Nanobody variants against bacterial uroporphyrinogen-III C-methyltransferase

Target, uroporphyrinogen-III C-methyltransferase: MAEIRIKRVYETPTENDGFRVLVDRLWPRGISKEHAALADWWKDIAPSPELRKWFGHKAENFAEFTEKYRTELSTGSAAPAHMKTAAEHLAKGENVTLLYGAKDPKLNQAVVLRDWMNGMMDK

Starting nanobody, numbered sequentially along the chain: EVQLVESGGGLVQPGRSLTLSCAASGFFYSFKLVGWYRQAPGKQRELVAAILYDVTYYADSVKGRFTISRDNAKNSIYLQMNSLRPEDTALYYCAAKSLNRGAPAYWGQGTQVTVSS

Here is the predicted structure of the unmutated complex.
């Protein structure tokens, strides 16, 4: 059965990635659109520029980043349409892969977004 | 432990109808992605229909003939199969999954549907 996955955008695309969507606000350095093989770019769901700059990918900031980013997701207007798009792919048996550029596979916005989206769909 | 049990399969003539039922034990409320799959002899298992959230999916081969439904009060998933064809002959599986990180998918043992003259 299908699921929401996260994957670093620099890793090789596979058929099991399904619907591949970039969740960075800015285009990741050193990768072409051809190699990224995106189905879409959800830049408006990414953390605000101010929150990303404040976070700075510092481990000590991740807990507070998580709370602030979840607040942006809940109070902003971008998430409902993307949630519906994700549900449509999952229901037809296609994985949804949230792609990110950050080096840390645990302390990044895609982890927060996946968990948030899963929580919203399980309500 | 979660357990899914299918019922309602059988031998029917072309053009007839069957209703498949899937009874869930355990915490059915937490399984937001539910679906029916089928596997014909010599073929790979294929998705027939699914429900997630407020979204419903049907394979092209069954659109307009099959209807998936869910009754949370009865912990059950149904597949209404109308206008059955020989090509619908398969072992039909119910499946369910929570979207929680790391959650496994659960599968029933299957119920046989045979459409033949």
């Amino acid at each position: 059965m299908a699921e929401i996955r996260i994957k670093r955008v620099y890793e090789t695309p596979t058929e099991n990635d399904g619907f591949r969507v970039l969740v960075d606000r800015l285009w990741p350095r050193g990768i072409s659109k051809e190699h990224a093989a995106l189905a879409d770019w959800w830049k408006d769901i990414a953390p605000s520029p101010e929150l990303r700059k404040w976070f700075g990918h510092k481990a000590e900031n991740f807990a507070e980043f998580t709370e602030k980013y979840r607040t942006e997701l809940s109070t902003g207007s971008a998430a409902p349409a993307h949630m519906k798009t994700a549900a449509e792919h999952l229901a037809k048996g296609e994985n949804v892969t949230l792609l990110y550029g950050a080096k840390d596979p645990k302390l990044n916005q895609a982890v927060v977004l996946r968990d948030w989206m899963n929580g919203m769909m399980d309500k | 432990e979660v357990q899914l049990v299918e019922s309602g399969g059988g031998l029917v003539q072309p053009g007839r109808s069957l209703t498949l039922s899937c009874a869930a034990s355990g915490f059915f409320y937490s399984f937001k992605l539910v679906g029916w799959y089928r596997q014909a002899p010599g073929k790979q298992r294929e998705l027939v229909a699914a429900i997630l959230y407020d979204v419903t999916y049907y394979a092209d081969s069954v659109k307009g003939r099959f209807t998936i439904s869910r009754d949370n009060a009865k912990n059950s998933i149904y597949l209404q199969m109308n206008s059955l064809r020989p090509e619908d002959t398969a072992l039909y599986y119910c499946a369910a999954k929570s979207l929680n990180r790391g959650a496994p998918a659960y599968w029933g043992q299957g119920t046989q549907v045979t459409v033949s003259s």

All structures and rankings here come from predicted interfaces, and none has been checked by experiment.

1. The nanobody replacements Val55→Trp in CDR2 and Ala96→Ile and Leu99→Lys in CDR3 together rank far worse than the start, which remains the working design. Val55 rests against the target's Ala87 and Glu88, and Leu99 against its Asn118 and Met121. The variant cannot be placed reliably on the target. A bulky indole at 55 or a charge in the partly nonpolar setting of 99 could be responsible, but the replacements cannot be separated.

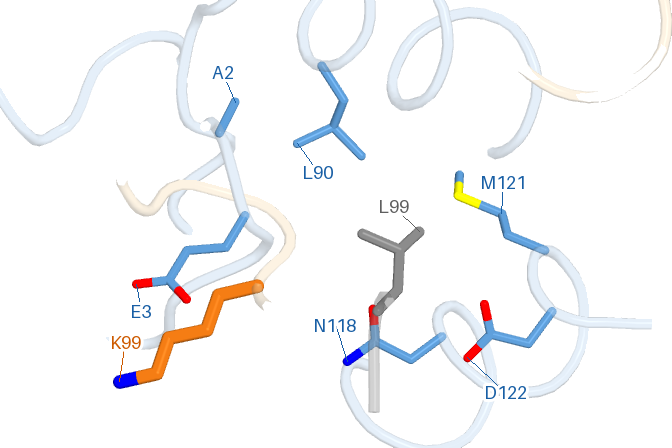
Leu99→Lys, overlaid on the earlier design's pose near target Leu90, Asn118, Met121 and Asp122, with the old side chain gray, the new one orange and target residues blue. Dashes in these pictures mark polar contacts in a single prediction; only those that persist from model to model count as bonds in the text.

2. Leu99→Met alone ranks better and becomes the working design. Met99 keeps the backbone hydrogen bonds to target Asn118 and Asp122, and its packing extends from Asn118 and Met121 to include Asp122. The binder's Leu52 also gains contact with target Met121. Methionine is hydrophobic like leucine but longer and unbranched, which probably lets it settle more closely along this helix.

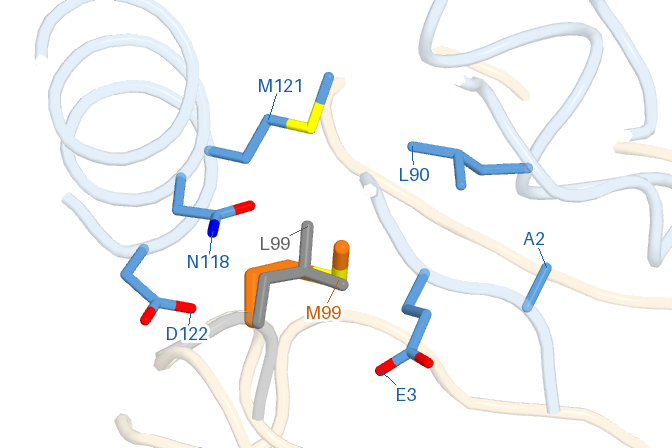
Leu99→Met beside target Leu90, Asn118, Met121 and Asp122.

3. Combining Tyr53→Arg, Asp54→Tyr and Tyr57→Phe in CDR2 is predicted to be harmful, and the set is dropped. Tyr53 covers target Met83, Ala87 and Met121, whereas Arg53 reaches only Met121. Tyr54 finds no stable partner, and Phe57 keeps the old contacts with target Ala91 and Lys92. The binder's Met99 trades packing against target Asn118 for Leu90. Putting a charge over the nonpolar patch at 53 is one plausible cost.

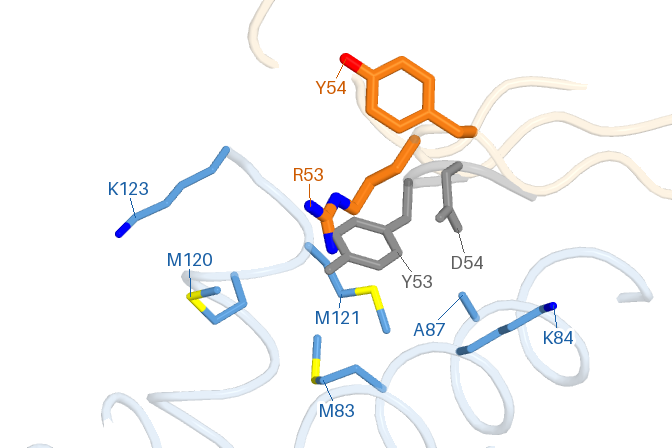
Tyr53→Arg and Asp54→Tyr with target Met83, Lys84, Ala87 and Met121.

4. With Leu52→Tyr in CDR2, the design underperforms by a wide margin in silico, so leucine stays. Leu52 touches target Ala87 and Leu90 on one helix and Met121 on another, an entirely nonpolar group. No dependable complex emerges with tyrosine. Its larger, rigid ring and polar tip probably do not fit the space that leucine fills.

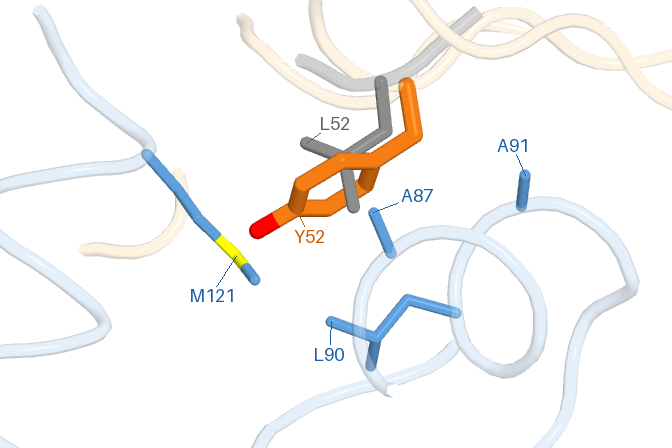
Leu52→Tyr with target Ala87, Leu90, Ala91 and Met121.

5. Ala105→Trp in CDR3 ranks worse and is not kept. Ala105 is one of several binder residues gathered around the target's N-terminal Met1. Despite its size, tryptophan only grazes target Met1 and Ala2, and the binder's Leu33, Ala95 and Lys97 all lose their packing against Met1. The indole seems to displace the methionine from its seat.

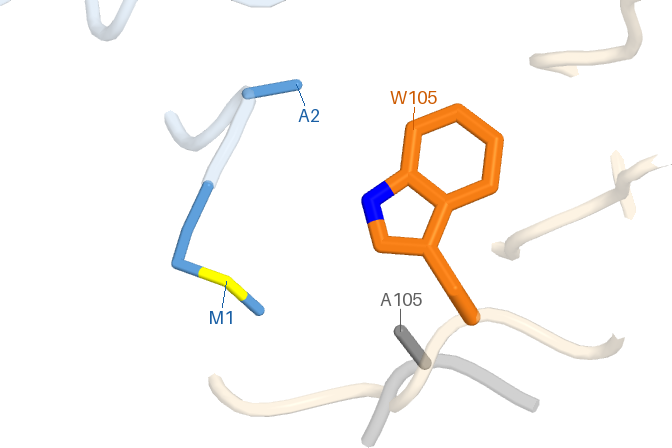
Ala105→Trp next to target Met1 and Ala2.

6. Met99→His is predicted to be very harmful, and the working design keeps methionine. Histidine retains the packing and backbone hydrogen bond with target Asn118 but lets go of Met121 and Asp122. The binder's Tyr53 also loses target Ala87, while Leu52 picks up target Ala91. A short, polar ring apparently cannot follow the helix surface as the flexible thioether chain does.

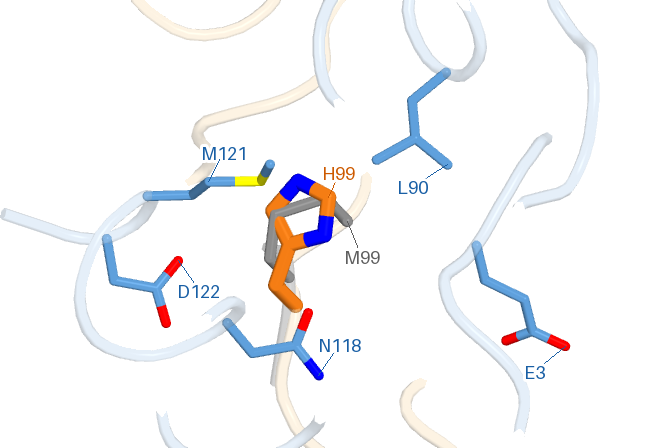
Met99→His among target Leu90, Asn118, Met121 and Asp122.

7. The CDR3 variant with Met99→Gln, Asn100→Tyr and Arg101→Trp underperforms in silico and is set aside. Trp101 keeps the arginine's contact with target Arg114 and spreads onto Glu3, Ile4 and Arg5. However, Gln99 merely brushes target Asn118, and neither 99 nor 100 retains its backbone hydrogen bond to target Asp122. The added aromatic surface seems not to repay what is lost along the helix.

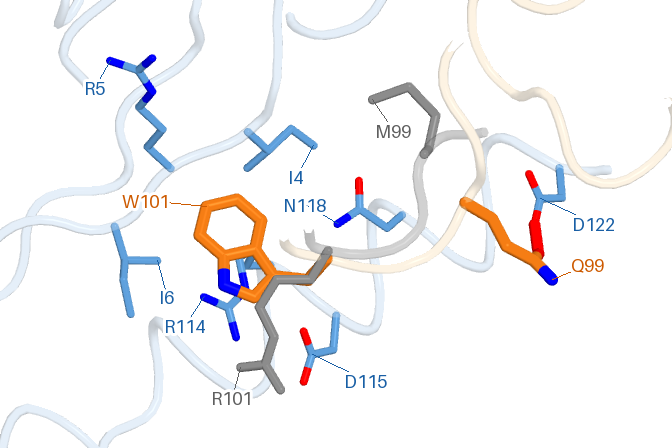
Arg101→Trp and Met99→Gln with target Ile4, Arg5, Arg114, Asn118 and Asp122.

8. On its own, Tyr57→Phe ranks far worse, so tyrosine remains. Tyr57 lies against target Ala91 and Lys92, and removing just its hydroxyl leaves no trustworthy placement of the nanobody. The contacts do not explain this: the hydroxyl has no modelled hydrogen bond to the target, and Phe57 holds the same contacts as tyrosine in variant 3.

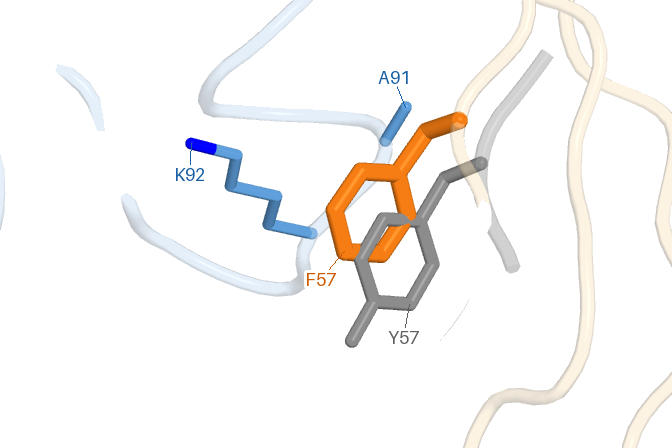
Tyr57→Phe beside target Ala91 and Lys92.

9. Together, Lys97→Tyr, Ser98→Gly and Arg101→Leu in CDR3 are predicted to do considerable harm, and none is retained. In the working design, Lys97 leans on target Met1, Ser98 lightly touches target Asp122, and Arg101 meets target Arg114. The variant's position is too uncertain to read new contacts. Crowding near Met1 or a loop loosened by glycine are both possible causes.

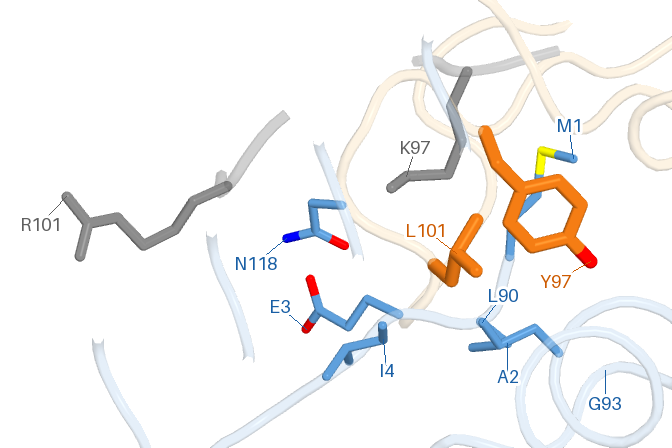
Arg101→Leu and Lys97→Tyr, overlaid on the earlier design's pose near target Met1, Glu3, Ile4 and Asn118.

10. A variant carrying Tyr53→Leu, Asn100→Ser and Arg101→Val outperforms the working design in silico and takes its place. Ser100 keeps the backbone hydrogen bond to target Asp122 and also bonds to it through its hydroxyl. Val101 still touches target Arg114, without setting a positive charge beside it. Leu53 retains only target Met121, which the binder's Leu52 gives up, while Val55 gains target Lys84 and Met99 gains target Leu90. Added hydrogen bonding and relief of repulsion are plausible benefits, though no single replacement can be credited.

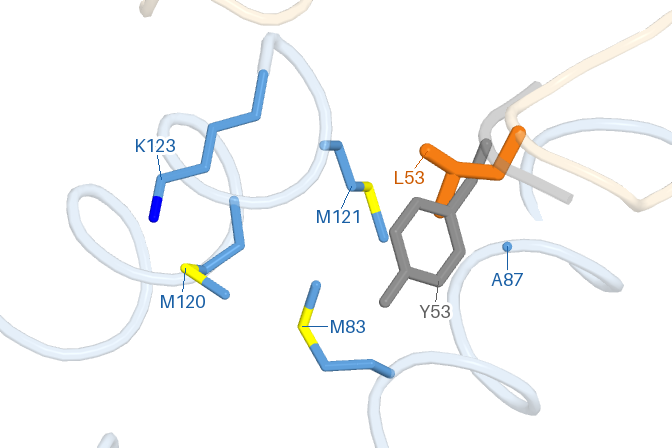
Tyr53→Leu with target Met83, Ala87 and Met121.

11. Val55→Gln, Met99→Arg and Val101→Glu rank far worse as a group, leaving the working design unchanged. The old side chains all provide nonpolar packing: Val55 against target Lys84, Ala87 and Glu88, Met99 between target Leu90 and the C-terminal helix, and Val101 against target Arg114. Glutamate could in principle pair with that arginine, but there is no reliable complex in which to see it. Making all these positions polar probably costs too much.

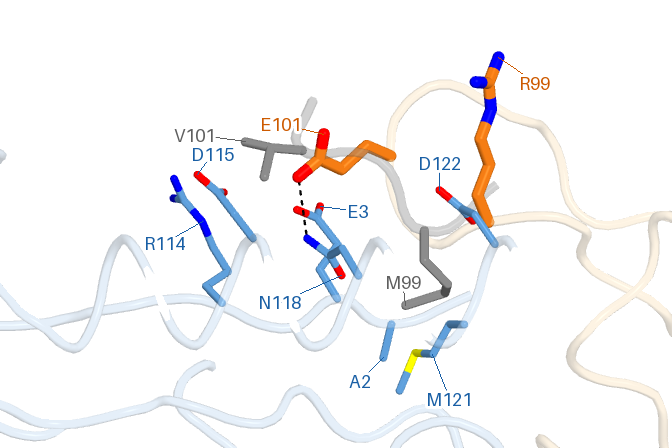
Met99→Arg and Val101→Glu with target Arg114, Asp115, Asn118, Met121 and Asp122.

12. With Leu53→Ile, Ala95→Trp and Ala105→Tyr, the design underperforms badly in silico and is discarded. Ile53 holds target Met121 as leucine does, and Tyr105 keeps target Met1 while adding a hydrogen bond to the backbone of Ala2. Yet Trp95 loses the alanine's contact with Met1, and the binder's Leu33 leaves Met1 too. Also gone are the working design's salt bridge from Asp54 to target Lys84 and its hydrogen bond from Lys32 to the backbone of target Lys123. Bulk around Met1 may shift the whole nanobody.

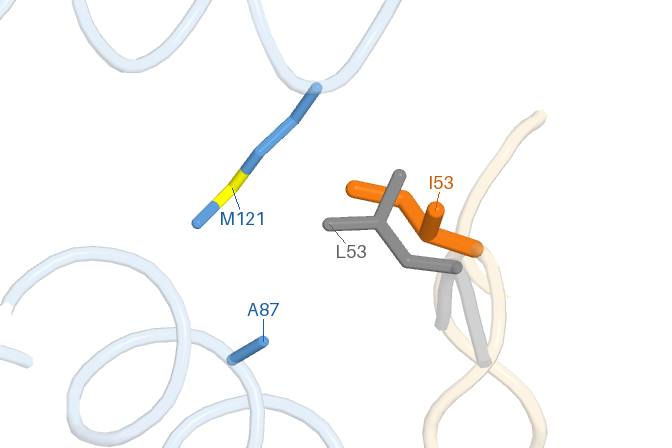
Leu53→Ile near target Ala87 and Met121.

13. The CDR3 replacements Ala95→Gly, Ala96→Val and Met99→Val are jointly predicted to be very harmful and are not carried forward. Gly95 hardly reaches target Met1, and position 96 stays peripheral. Val99 still contacts target Leu90, Asn118 and Met121, but its backbone now bonds to target Ile4 instead of Asn118 and Asp122. The binder's Lys97 gains a salt bridge to target Glu3, while Ser100 loses its backbone bond to target Asp122 and Asp54 its bridge to target Lys84. The loop appears to slide toward the target's N-terminal segment at the expense of the helices.

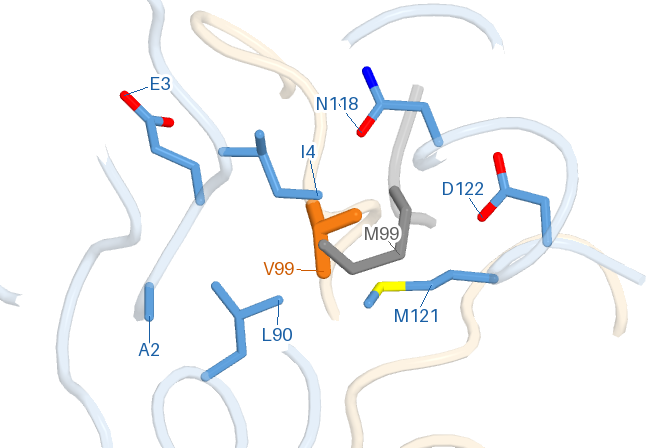
Met99→Val with target Ile4, Leu90, Asn118, Met121 and Asp122.

14. Introducing Leu53→Ile, Tyr57→Asp and Met99→Arg gives a variant that ranks far worse, and the working design stands. No credible arrangement with the target is found. Aspartate removes the ring that lies over target Ala91 and Lys92, and arginine brings a charge to where methionine meets target Leu90 and Met121. Either could matter, since variants 6 and 8 show that each position is sensitive by itself.

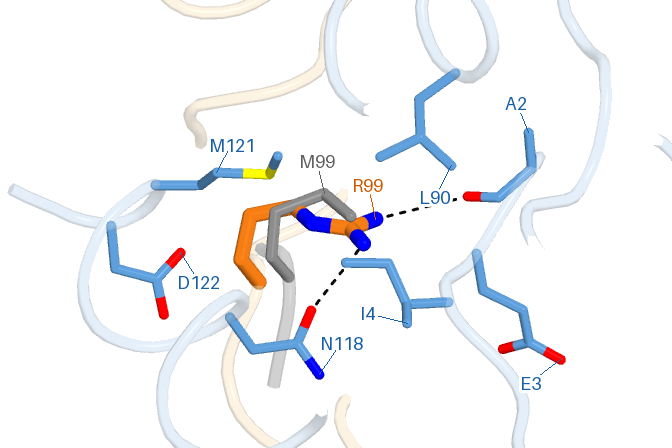
Met99→Arg near target Leu90, Asn118, Met121 and Asp122.

15. Ser30→Arg in CDR1, together with Met99→Leu and Val101→Pro, strongly underperforms in silico, so none is adopted. Position 30 still only skims target Asp122, and Pro101 keeps target Arg114. Leu99 no longer reaches target Leu90 or Asp122, and the backbone bonds from 99 and 100 to Asp122 disappear. New links from the binder's Lys32 to target Asp122 and from Lys97 to target Glu3 do not compensate. Because Leu99 does bond to Asp122 in the starting design, proline's constraint on the loop may contribute.

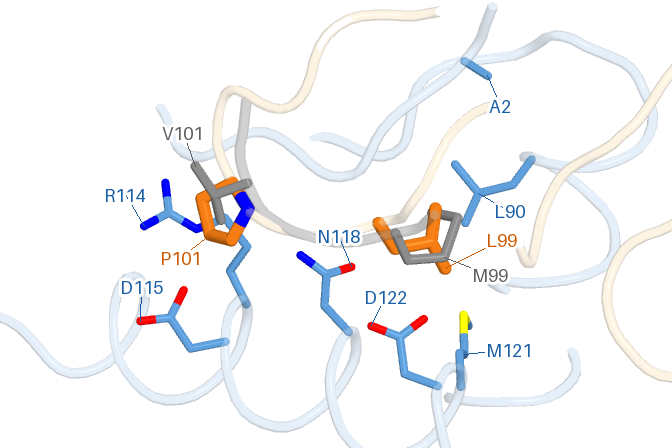
Met99→Leu and Val101→Pro with target Leu90, Arg114, Asn118, Met121 and Asp122.

16. The combination of Leu33→Arg and Val34→Leu in CDR1 with Ser100→Arg ranks far worse and is dropped. Arg33 stays on target Met1 and adds hydrogen bonds to the backbones of Ala2 and Leu90, while Leu34 makes no lasting contact. Arg100, however, loses the serine's hydrogen bonding to target Asp122, and the binder's Asp54 and Val55 both release target Lys84. These losses along the helices seem to outweigh the new bonds.

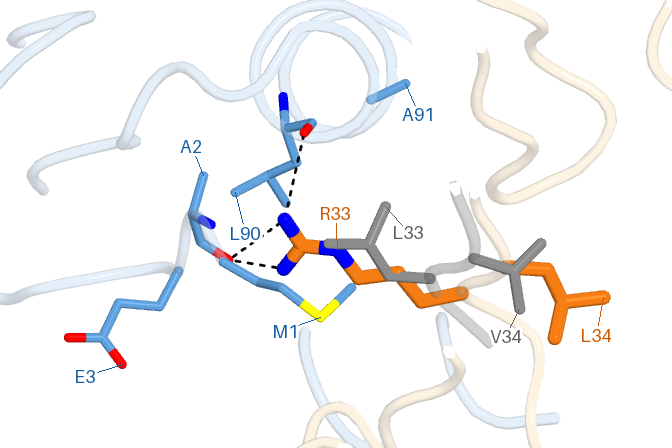
Leu33→Arg and Val34→Leu with target Met1, Ala2, Leu90 and Ala91.

17. Leu33→Ile alone is predicted to be very harmful, so leucine is kept. Both isomers touch target Met1, and the differences appear elsewhere. The binder's Ala50 loses target Ala91, Asp54 loses its salt bridge to target Lys84, and Lys32 moves its hydrogen bond from the backbone of target Lys123 to that of Asp122. Branching closer to the main chain may tilt the nanobody, though the local contact does not account for so large an effect.

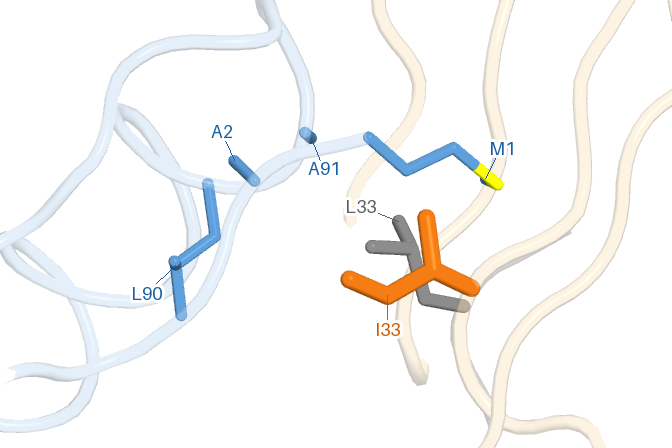
Leu33→Ile beside target Met1, Ala2, Leu90 and Ala91.

The best design overall is variant 10, which carries Tyr53→Leu, Leu99→Met, Asn100→Ser and Arg101→Val. It ranks far better than the start, and its interface is predicted with confidence.

Final nanobody: EVQLVESGGGLVQPGRSLTLSCAASGFFYSFKLVGWYRQAPGKQRELVAAILLDVTYYADSVKGRFTISRDNAKNSIYLQMNSLRPEDTALYYCAAKSMSVGAPAYWGQGTQVTVSS

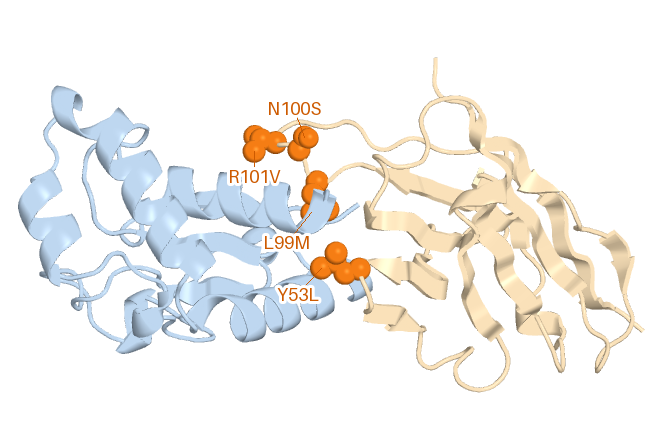
The whole final complex, with the target pale blue, the binder pale orange and the side chains that differ from the start as orange spheres.

The predictions favor a binder that spans two target helices and cradles the N-terminal methionine. Against the C-terminal helix, they prefer a flexible, unbranched hydrophobe at binder position 99, where methionine reaches target Leu90 and Met121 while its backbone bonds to Asn118 and Asp122. This is the only replacement predicted to help in isolation. A small hydrogen-bond donor at 100, a compact neutral residue at 101 facing target Arg114, and leucine at 53 against target Met121 are favored as a set.

Along the target helix containing Lys84 to Lys92, the preferred binder residues are nonpolar Leu52 and Val55, acidic Asp54 opposite Lys84, and tyrosine specifically at 57. Around target Met1, the models favor the binder's Leu33 and small alanines at 95 and 105, alongside Lys97 and framework Trp107. They disfavor large rings at 52 or 105, polar or charged side chains at 99, and new contacts gained at the cost of those to target Asp122 and Lys84. Even conservative replacements at binder positions 33 and 57 are predicted to be costly.